Interviewer: The target is a bacterial TlpA family protein disulfide reductase: MKRVANGVLKKLLTCCILTVLLRGTSMPAQSCSTESDPATRTKVGTQMPAFTVTDSDGKTFSLKSQRGKVVVLNFWATWCGPCKYEIPRLEKEIWQRYKSDPNFVMMAIAREQTDKEIVPFQKSSHFSYPIASDPKRSTYGLFAESGIPRSYVVDGDGKILFQTVGYCEGDFDHMKAEIEQALQKPHK

The starting minibinder is: DEDEEVFNEMMRFFEAMEEEYDRYYLERERRGADDEDDMEALTKLFERRNDEYEREMLRRRRRR

The two are predicted to dock like this:
Amino acid sequence: MKRVANGVLKKLLTCCILTVLLRGTSMPAQSCSTESDPATRTKVGTQMPAFTVTDSDGKTFSLKSQRGKVVVLNFWATWCGPCKYEIPRLEKEIWQRYKSDPNFVMMAIAREQTDKEIVPFQKSSHFSYPIASDPKRSTYGLFAESGIPRSYVVDGDGKILFQTVGYCEGDFDHMKAEIEQALQKPHK
Amino acid sequence: DEDEEVFNEMMRFFEAMEEEYDRYYLERERRGADDEDDMEALTKLFERRNDEYEREMLRRRRRR
Repeated sequence: MKRVANGVLKKLLTCCILTVLLRGTSMPAQSCSTESDPATRTKVGTQMPAFTVTDSDGKTFSLKSQRGKVVVLNFWATWCGPCKYEIPRLEKEIWQRYKSDPNFVMMAIAREQTDKEIVPFQKSSHFSYPIASDPKRSTYGLFAESGIPRSYVVDGDGKILFQTVGYCEGDFDHMKAEIEQALQKPHK
Repeated sequence: DEDEEVFNEMMRFFEAMEEEYDRYYLERERRGADDEDDMEALTKLFERRNDEYEREMLRRRRRR
């Protein structure tokens, strides 16, 4: 099918050039924001959607099986520019810090991709936290219509304590504080 | 400062590119398409565009 290569490429190039020029001339610099995102289907303080994915080692991961633990969930893709800047911080400041804590679990779910794409990407990008593919976006779609990266901090009862869309340093720092605070709370 | 402004400009570019990706994805779903080849090609196109844009933006900074 040549339409994707020819038509899509031309439209995308034209749109990118126009968008960059408009942003470079008139738009204020975007900073960290707490404003709501209309594409988000989840809300802090509510139960996280139930799901099951298979990680890149072939092991089943379900949110239900992580009861009693603090869960950090990240939605990403290999083509996602802002995800590229988030990955080193996720690895160093979250995974490496908490990976040995028995009350901590992390999973990064790549929307609309397969293991054939994300496993080589993880290897070449030198990060080690768990990854899973979501080829049909059946898991990602429970959380949002669009927008990555997305991160969630979930408590041991399955309640969303924190969520973001996009990457900025202030939101990332807030997520770190939420994780640390959640891990300090006594387990029932 | 200029490094922070370049970074923010790149983030806005990447966000606009994601909006384009999603528009094509939703149109594909509306047509009832189930061909994996179209999605893989679109993903690789976006990877290449974003990488090339980033390199160009960083190259302009380094030339200074």

Designer: All structures and binding changes here are predictions, not measurements.

Interviewer: What happens on mutating the binder's arginine 49 to tyrosine?

Designer: Computed binding goes down sharply, so the starting design remains the baseline. Arg49, in the second helix, only grazes the target's Leu13, yet the mutant has no reliable docking position. So faint a contact doesn't explain the loss.

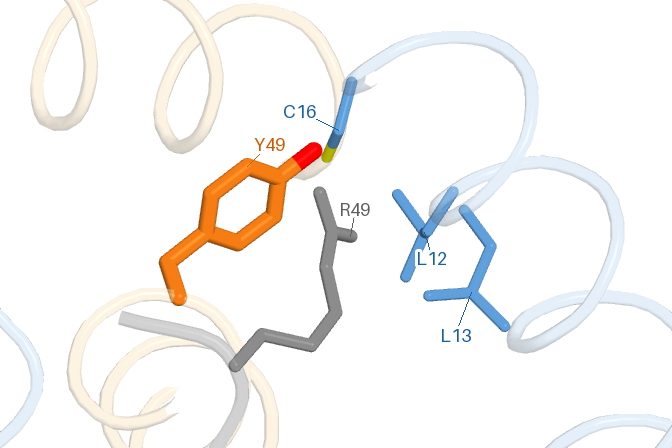
Arginine 49 to tyrosine, overlaid on the baseline pose, with the old side chain gray, the new one orange, and target Leu12, Leu13 and Cys16 blue. In every panel, a dashed line is a polar contact in that particular model; some don't hold up in repeat predictions, and the text doesn't count them.

Interviewer: What about glutamate 4 to alanine with methionine 10 to glutamate, in the first helix?

Designer: This mutant is predicted to bind more tightly and becomes the baseline. Position 4 has no lasting target contact either way. Met10 only brushed the target's Tyr85, whereas Glu10 hydrogen-bonds to it. The binder shifts, and its Glu54 loses its hydrogen bond and packing with that tyrosine. A carboxylate suits a tyrosine hydroxyl, which may explain the gain, but neither mutation is tested alone.

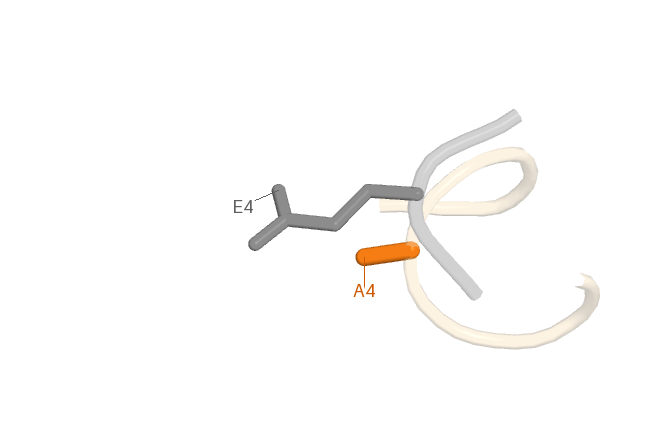
Glutamate 4 to alanine, with no target residue near enough to draw.

Interviewer: And glutamate 5 to isoleucine, phenylalanine 7 to lysine and glutamate 18 to tyrosine together?

Designer: They are predicted to bind far more weakly and are dropped. No dependable pose emerges. Glu5 had no regular partner, but Phe7 lay against the target's Tyr85 and Tyr167. Glu18 packed on target Trp79 and Gly147, formed a salt bridge with Arg111, and hydrogen-bonded to the backbone of Gly147 and Ile148. Tyrosine cannot reproduce that charged network, a plausible cause, though the lost phenylalanine could matter too.

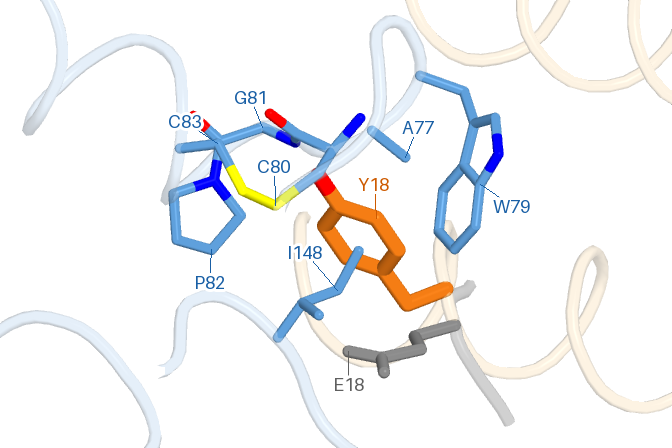
Glutamate 18 to tyrosine, overlaid on the baseline pose near target Trp79, Cys80, Pro82 and Ile148.

Interviewer: How does glutamate 5 to arginine do alone?

Designer: Computed binding is about level, and the baseline stays. Neither side chain holds on to the target, so the reversed charge probably faces solvent.

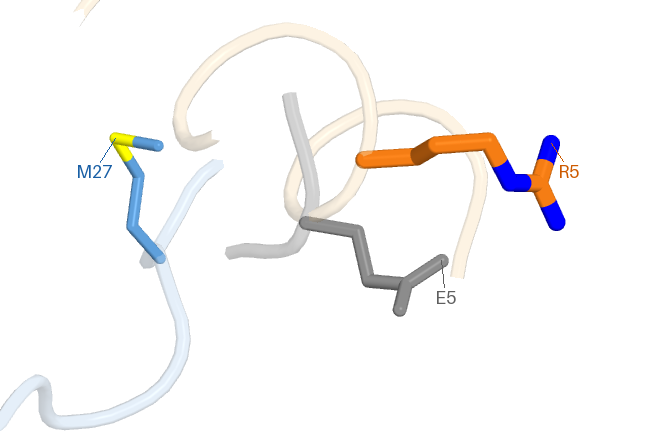
Glutamate 5 to arginine, with target Met27.

Interviewer: And glutamate 5 to lysine?

Designer: Predicted binding again hardly moves, so it isn't kept. Lysine finds no stable partner either, suggesting that charge matters little here.

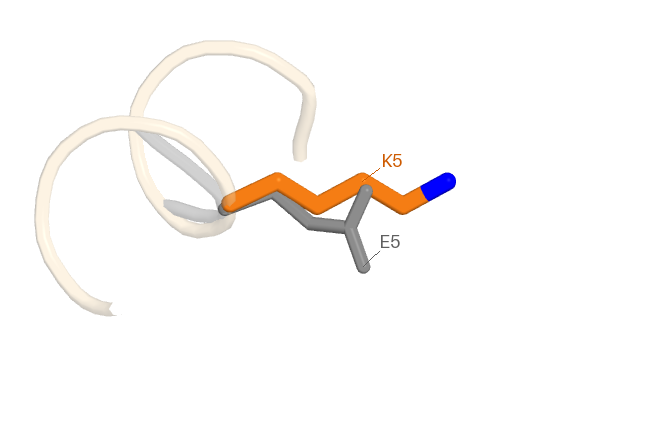
Glutamate 5 to lysine, with no target residue within drawing range.

Interviewer: Suppose we combine arginine 12 to lysine, glutamate 40 to lysine and glutamate 47 to tyrosine?

Designer: Computed binding goes down steeply, and the mutant is discarded. It cannot be placed on the target with confidence. Arg12 was outside the interface, but in the second helix Glu40 formed a salt bridge with the target's Lys116, which a lysine would be expected to repel. Glu47 hydrogen-bonded to target Thr78 and packed against it and Trp79, where a rigid ring might fit poorly. These effects can't be separated.

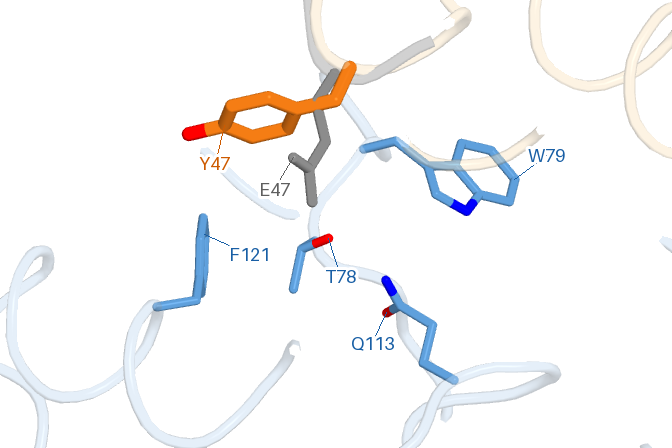
Glutamate 47 to tyrosine, beside target Thr78, Trp79, Gln113 and Phe121.

Interviewer: What comes of glutamate 5 to proline with phenylalanine 46 to tryptophan?

Designer: The pair is predicted to bind more weakly, so the baseline holds. Position 5 still lacks a partner, and Trp46 rests on the target's Trp79 as Phe46 did. The pose moves, with the binder's Phe14 leaving target Gly81 for Trp79, Cys80 and Ile148. The larger ring may displace the binder, or proline may disturb the first helix.

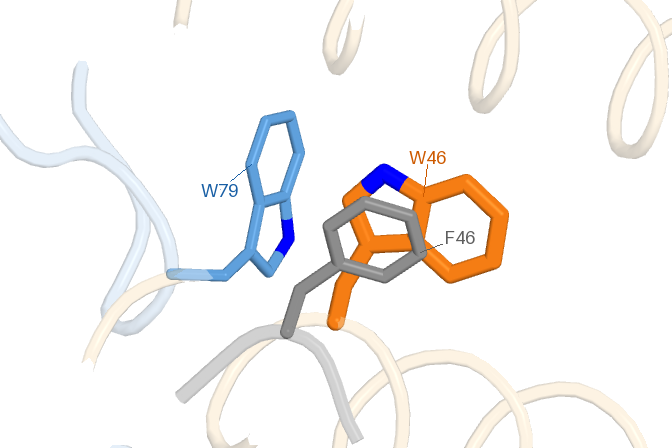
Phenylalanine 46 to tryptophan, next to target Trp79.

Interviewer: How about phenylalanine 7 to methionine, phenylalanine 14 to tyrosine and glutamate 18 to histidine?

Designer: There is a large drop in computed binding, and none is kept. Met7 loses phenylalanine's packing on the target's Tyr85 and Tyr167, while Tyr14 still covers Gly81 and Pro82. His18 touches target Trp79 and Cys80 but lacks glutamate's salt bridge and backbone hydrogen bonds. The binder's Met11 also leaves target Pro82 and Tyr85, and its Tyr21 loses a hydrogen bond to target Glu112. I suspect Glu18 matters, but both mutants replacing it also change Phe7.

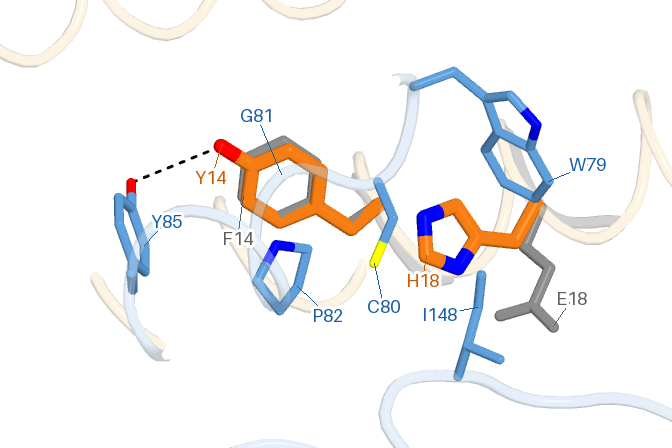
Glutamate 18 to histidine and phenylalanine 14 to tyrosine, near target Trp79, Cys80, Gly81 and Pro82.

Interviewer: And asparagine 8 to arginine, tyrosine 25 to glutamate and threonine 43 to asparagine?

Designer: Predicted binding is essentially unchanged, and so is the baseline. Position 8 loses faint contacts with the target's Ala29 and Gln30. Tyr25 packed on target Glu112 and Arg137, while Glu25 keeps only Glu112, putting like charges together. Thr43 simply leaned on target Trp79, whereas Asn43 hydrogen-bonds to Trp79, Glu117 and the backbone of Glu112. Gains and losses may be cancelling.

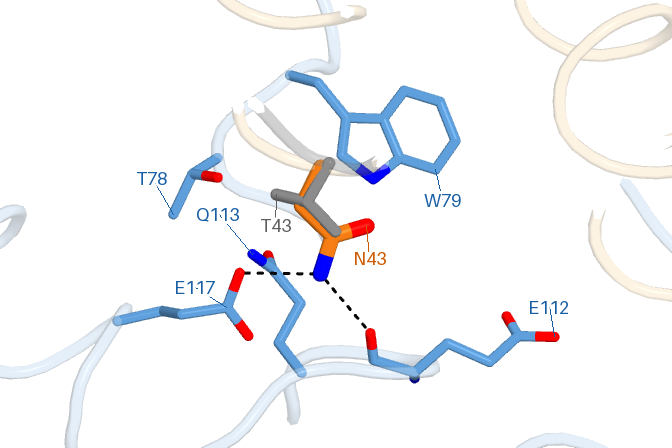
Threonine 43 to asparagine, among target Thr78, Trp79, Glu112, Gln113 and Glu117.

Interviewer: What does phenylalanine 46 to tyrosine do?

Designer: Computed binding goes down, so Phe46 stays. Tyrosine still packs on the target's Trp79, but the pose shifts, bringing the binder's Asp22 near the similarly charged target Glu112. New contacts with target Leu9 and Leu12 apparently don't compensate. Together with the tryptophan mutant, this suggests little tolerance for a larger or more polar ring.

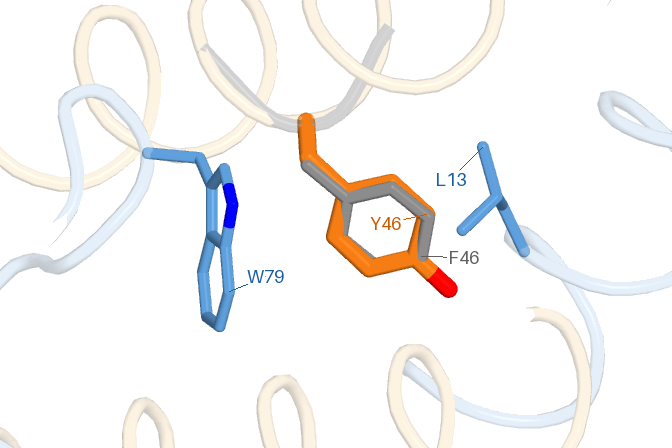
Phenylalanine 46 to tyrosine, with target Leu13 and Trp79.

Interviewer: And threonine 43 to asparagine by itself?

Designer: That is predicted to bind more tightly and gives a new baseline. Asn43 makes the same hydrogen bonds to the target's Trp79, Glu117 and Glu112 backbone, and packs against Gln113 too. Its amide can both donate and accept hydrogen bonds, which seems to suit this polar patch, even though the binder's Tyr21 loses its bond to target Glu112. The earlier mutations at 8 and 25, one or both, probably masked this benefit.

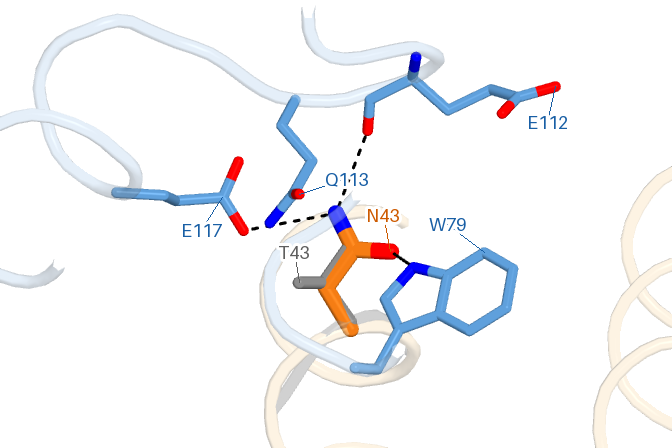
Threonine 43 to asparagine, facing target Trp79, Glu112, Gln113 and Glu117.

Interviewer: What about arginine 60 to tyrosine?

Designer: It makes no real difference to computed binding and is set aside. The pose shifts, but neither residue, near the end of the second helix, keeps in touch with the target.

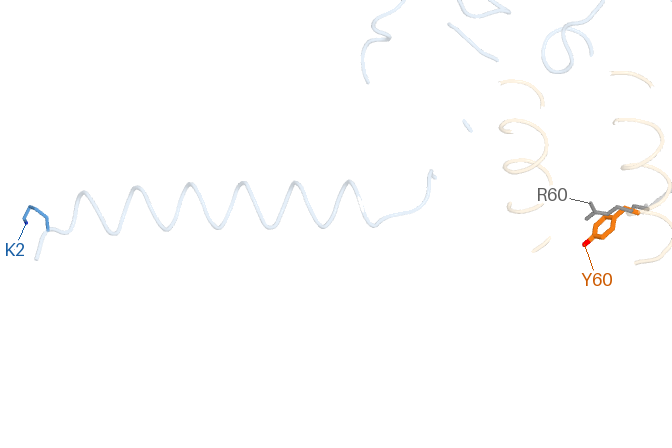
Arginine 60 to tyrosine, with target Lys2.

Interviewer: What if we change asparagine 43 to glutamine?

Designer: The mutant is predicted to bind more weakly, so asparagine remains. Gln43 keeps the bond to the target's Glu112 backbone but loses those to Trp79 and Glu117. The binder's Tyr21 and Asn50 regain hydrogen bonds, while its Glu40 sits near the negative target Glu117. The extra methylene probably leaves the amide badly positioned.

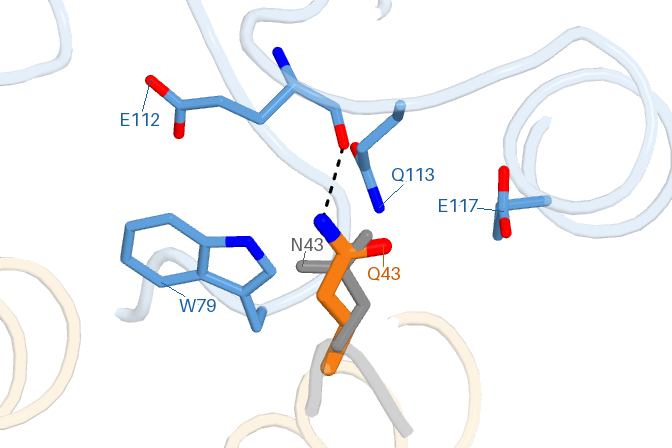
Asparagine 43 to glutamine, beside target Trp79, Glu112, Gln113 and Glu117.

Interviewer: And glutamate 47 to arginine?

Designer: Computed binding holds roughly steady, and Glu47 is retained. Arginine gives up the hydrogen bond to the target's Thr78, but still packs on Thr78 and Trp79 and reaches Phe121. Either the added packing compensates or that bond matters little.

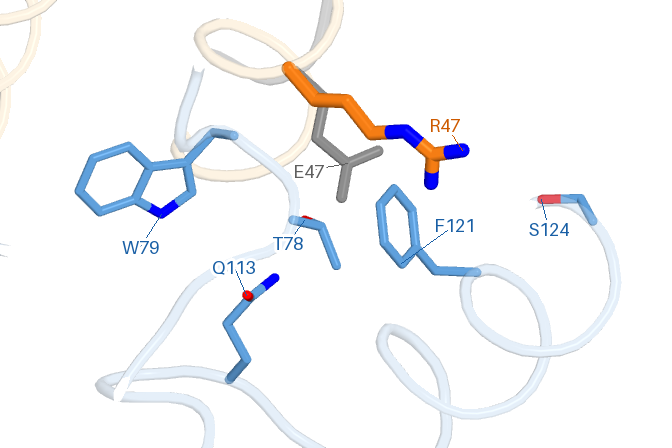
Glutamate 47 to arginine, near target Thr78, Trp79 and Phe121.

Interviewer: What happens with tyrosine 25 to alanine, asparagine 50 to leucine and glutamate 54 to methionine?

Designer: Computed binding goes up, and all three are kept. Ala25 gives up tyrosine's packing and just skims the target's Glu112. Asn50 made only glancing contacts, whereas Leu50 settles against target Trp79, Gly81 and Lys84. Met54 trades a salt bridge with target Lys84 for packing on Tyr85. The binder's loop residue Asp34 also gains a backbone hydrogen bond with target Lys136. Nonpolar side chains plausibly suit those rings and the lysine's hydrocarbon stem, but no single mutation can be credited.

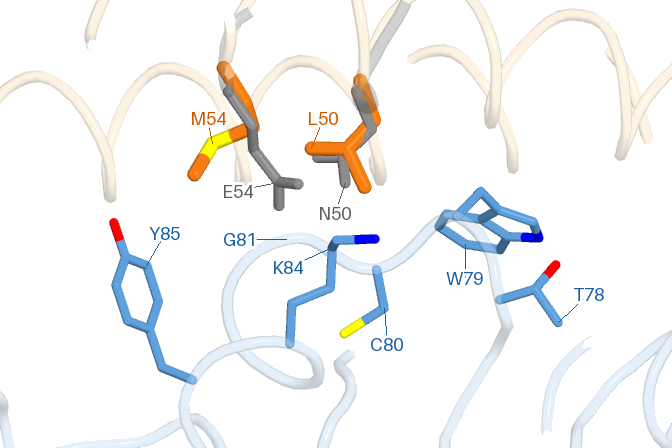
Asparagine 50 to leucine and glutamate 54 to methionine, near target Trp79, Gly81, Lys84 and Tyr85.

Interviewer: Which design is best overall?

Designer: That last mutant, predicted to bind far more tightly than the start, with a confidently modelled interface. It carries Ala4, Glu10, Ala25, Asn43, Leu50 and Met54.

Its sequence is: DEDAEVFNEEMRFFEAMEEEYDRYALERERRGADDEDDMEALNKLFERRLDEYMREMLRRRRRR

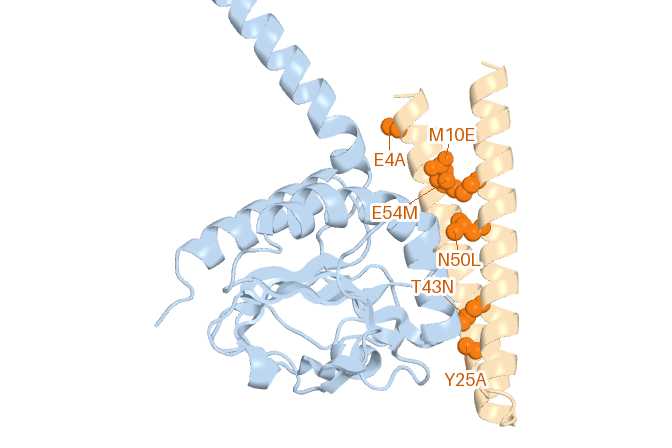
The final complex, with the target pale blue, the binder pale orange, and side chains that differ from the start as orange spheres.

Interviewer: So what does this target want from a binder?

Designer: The predictions favor surrounding its Trp79 with the binder's Glu18, Tyr21, Asn43, Phe46, Glu47 and Leu50. The clearest preferences are a short amide at 43 and an unsubstituted phenyl ring at 46. Less firmly, they favor nonpolar side chains at binder positions 11, 14, 50 and 54, covering the target from Gly81 to Tyr85, with Glu10 bonding to that tyrosine. Acidic binder residues meet the target's positive charges: Glu18 and Asp22 pair with Arg111, Asp34 with Lys136, and Glu40 with Lys116.

In the binder, the predictions argue against glutamine at 43, tyrosine at 46 or 49, and combinations that replace Phe7 and Glu18, or Glu40 and Glu47. The charge swaps at 5 and 47, and tyrosine at 60, offer no predicted gain.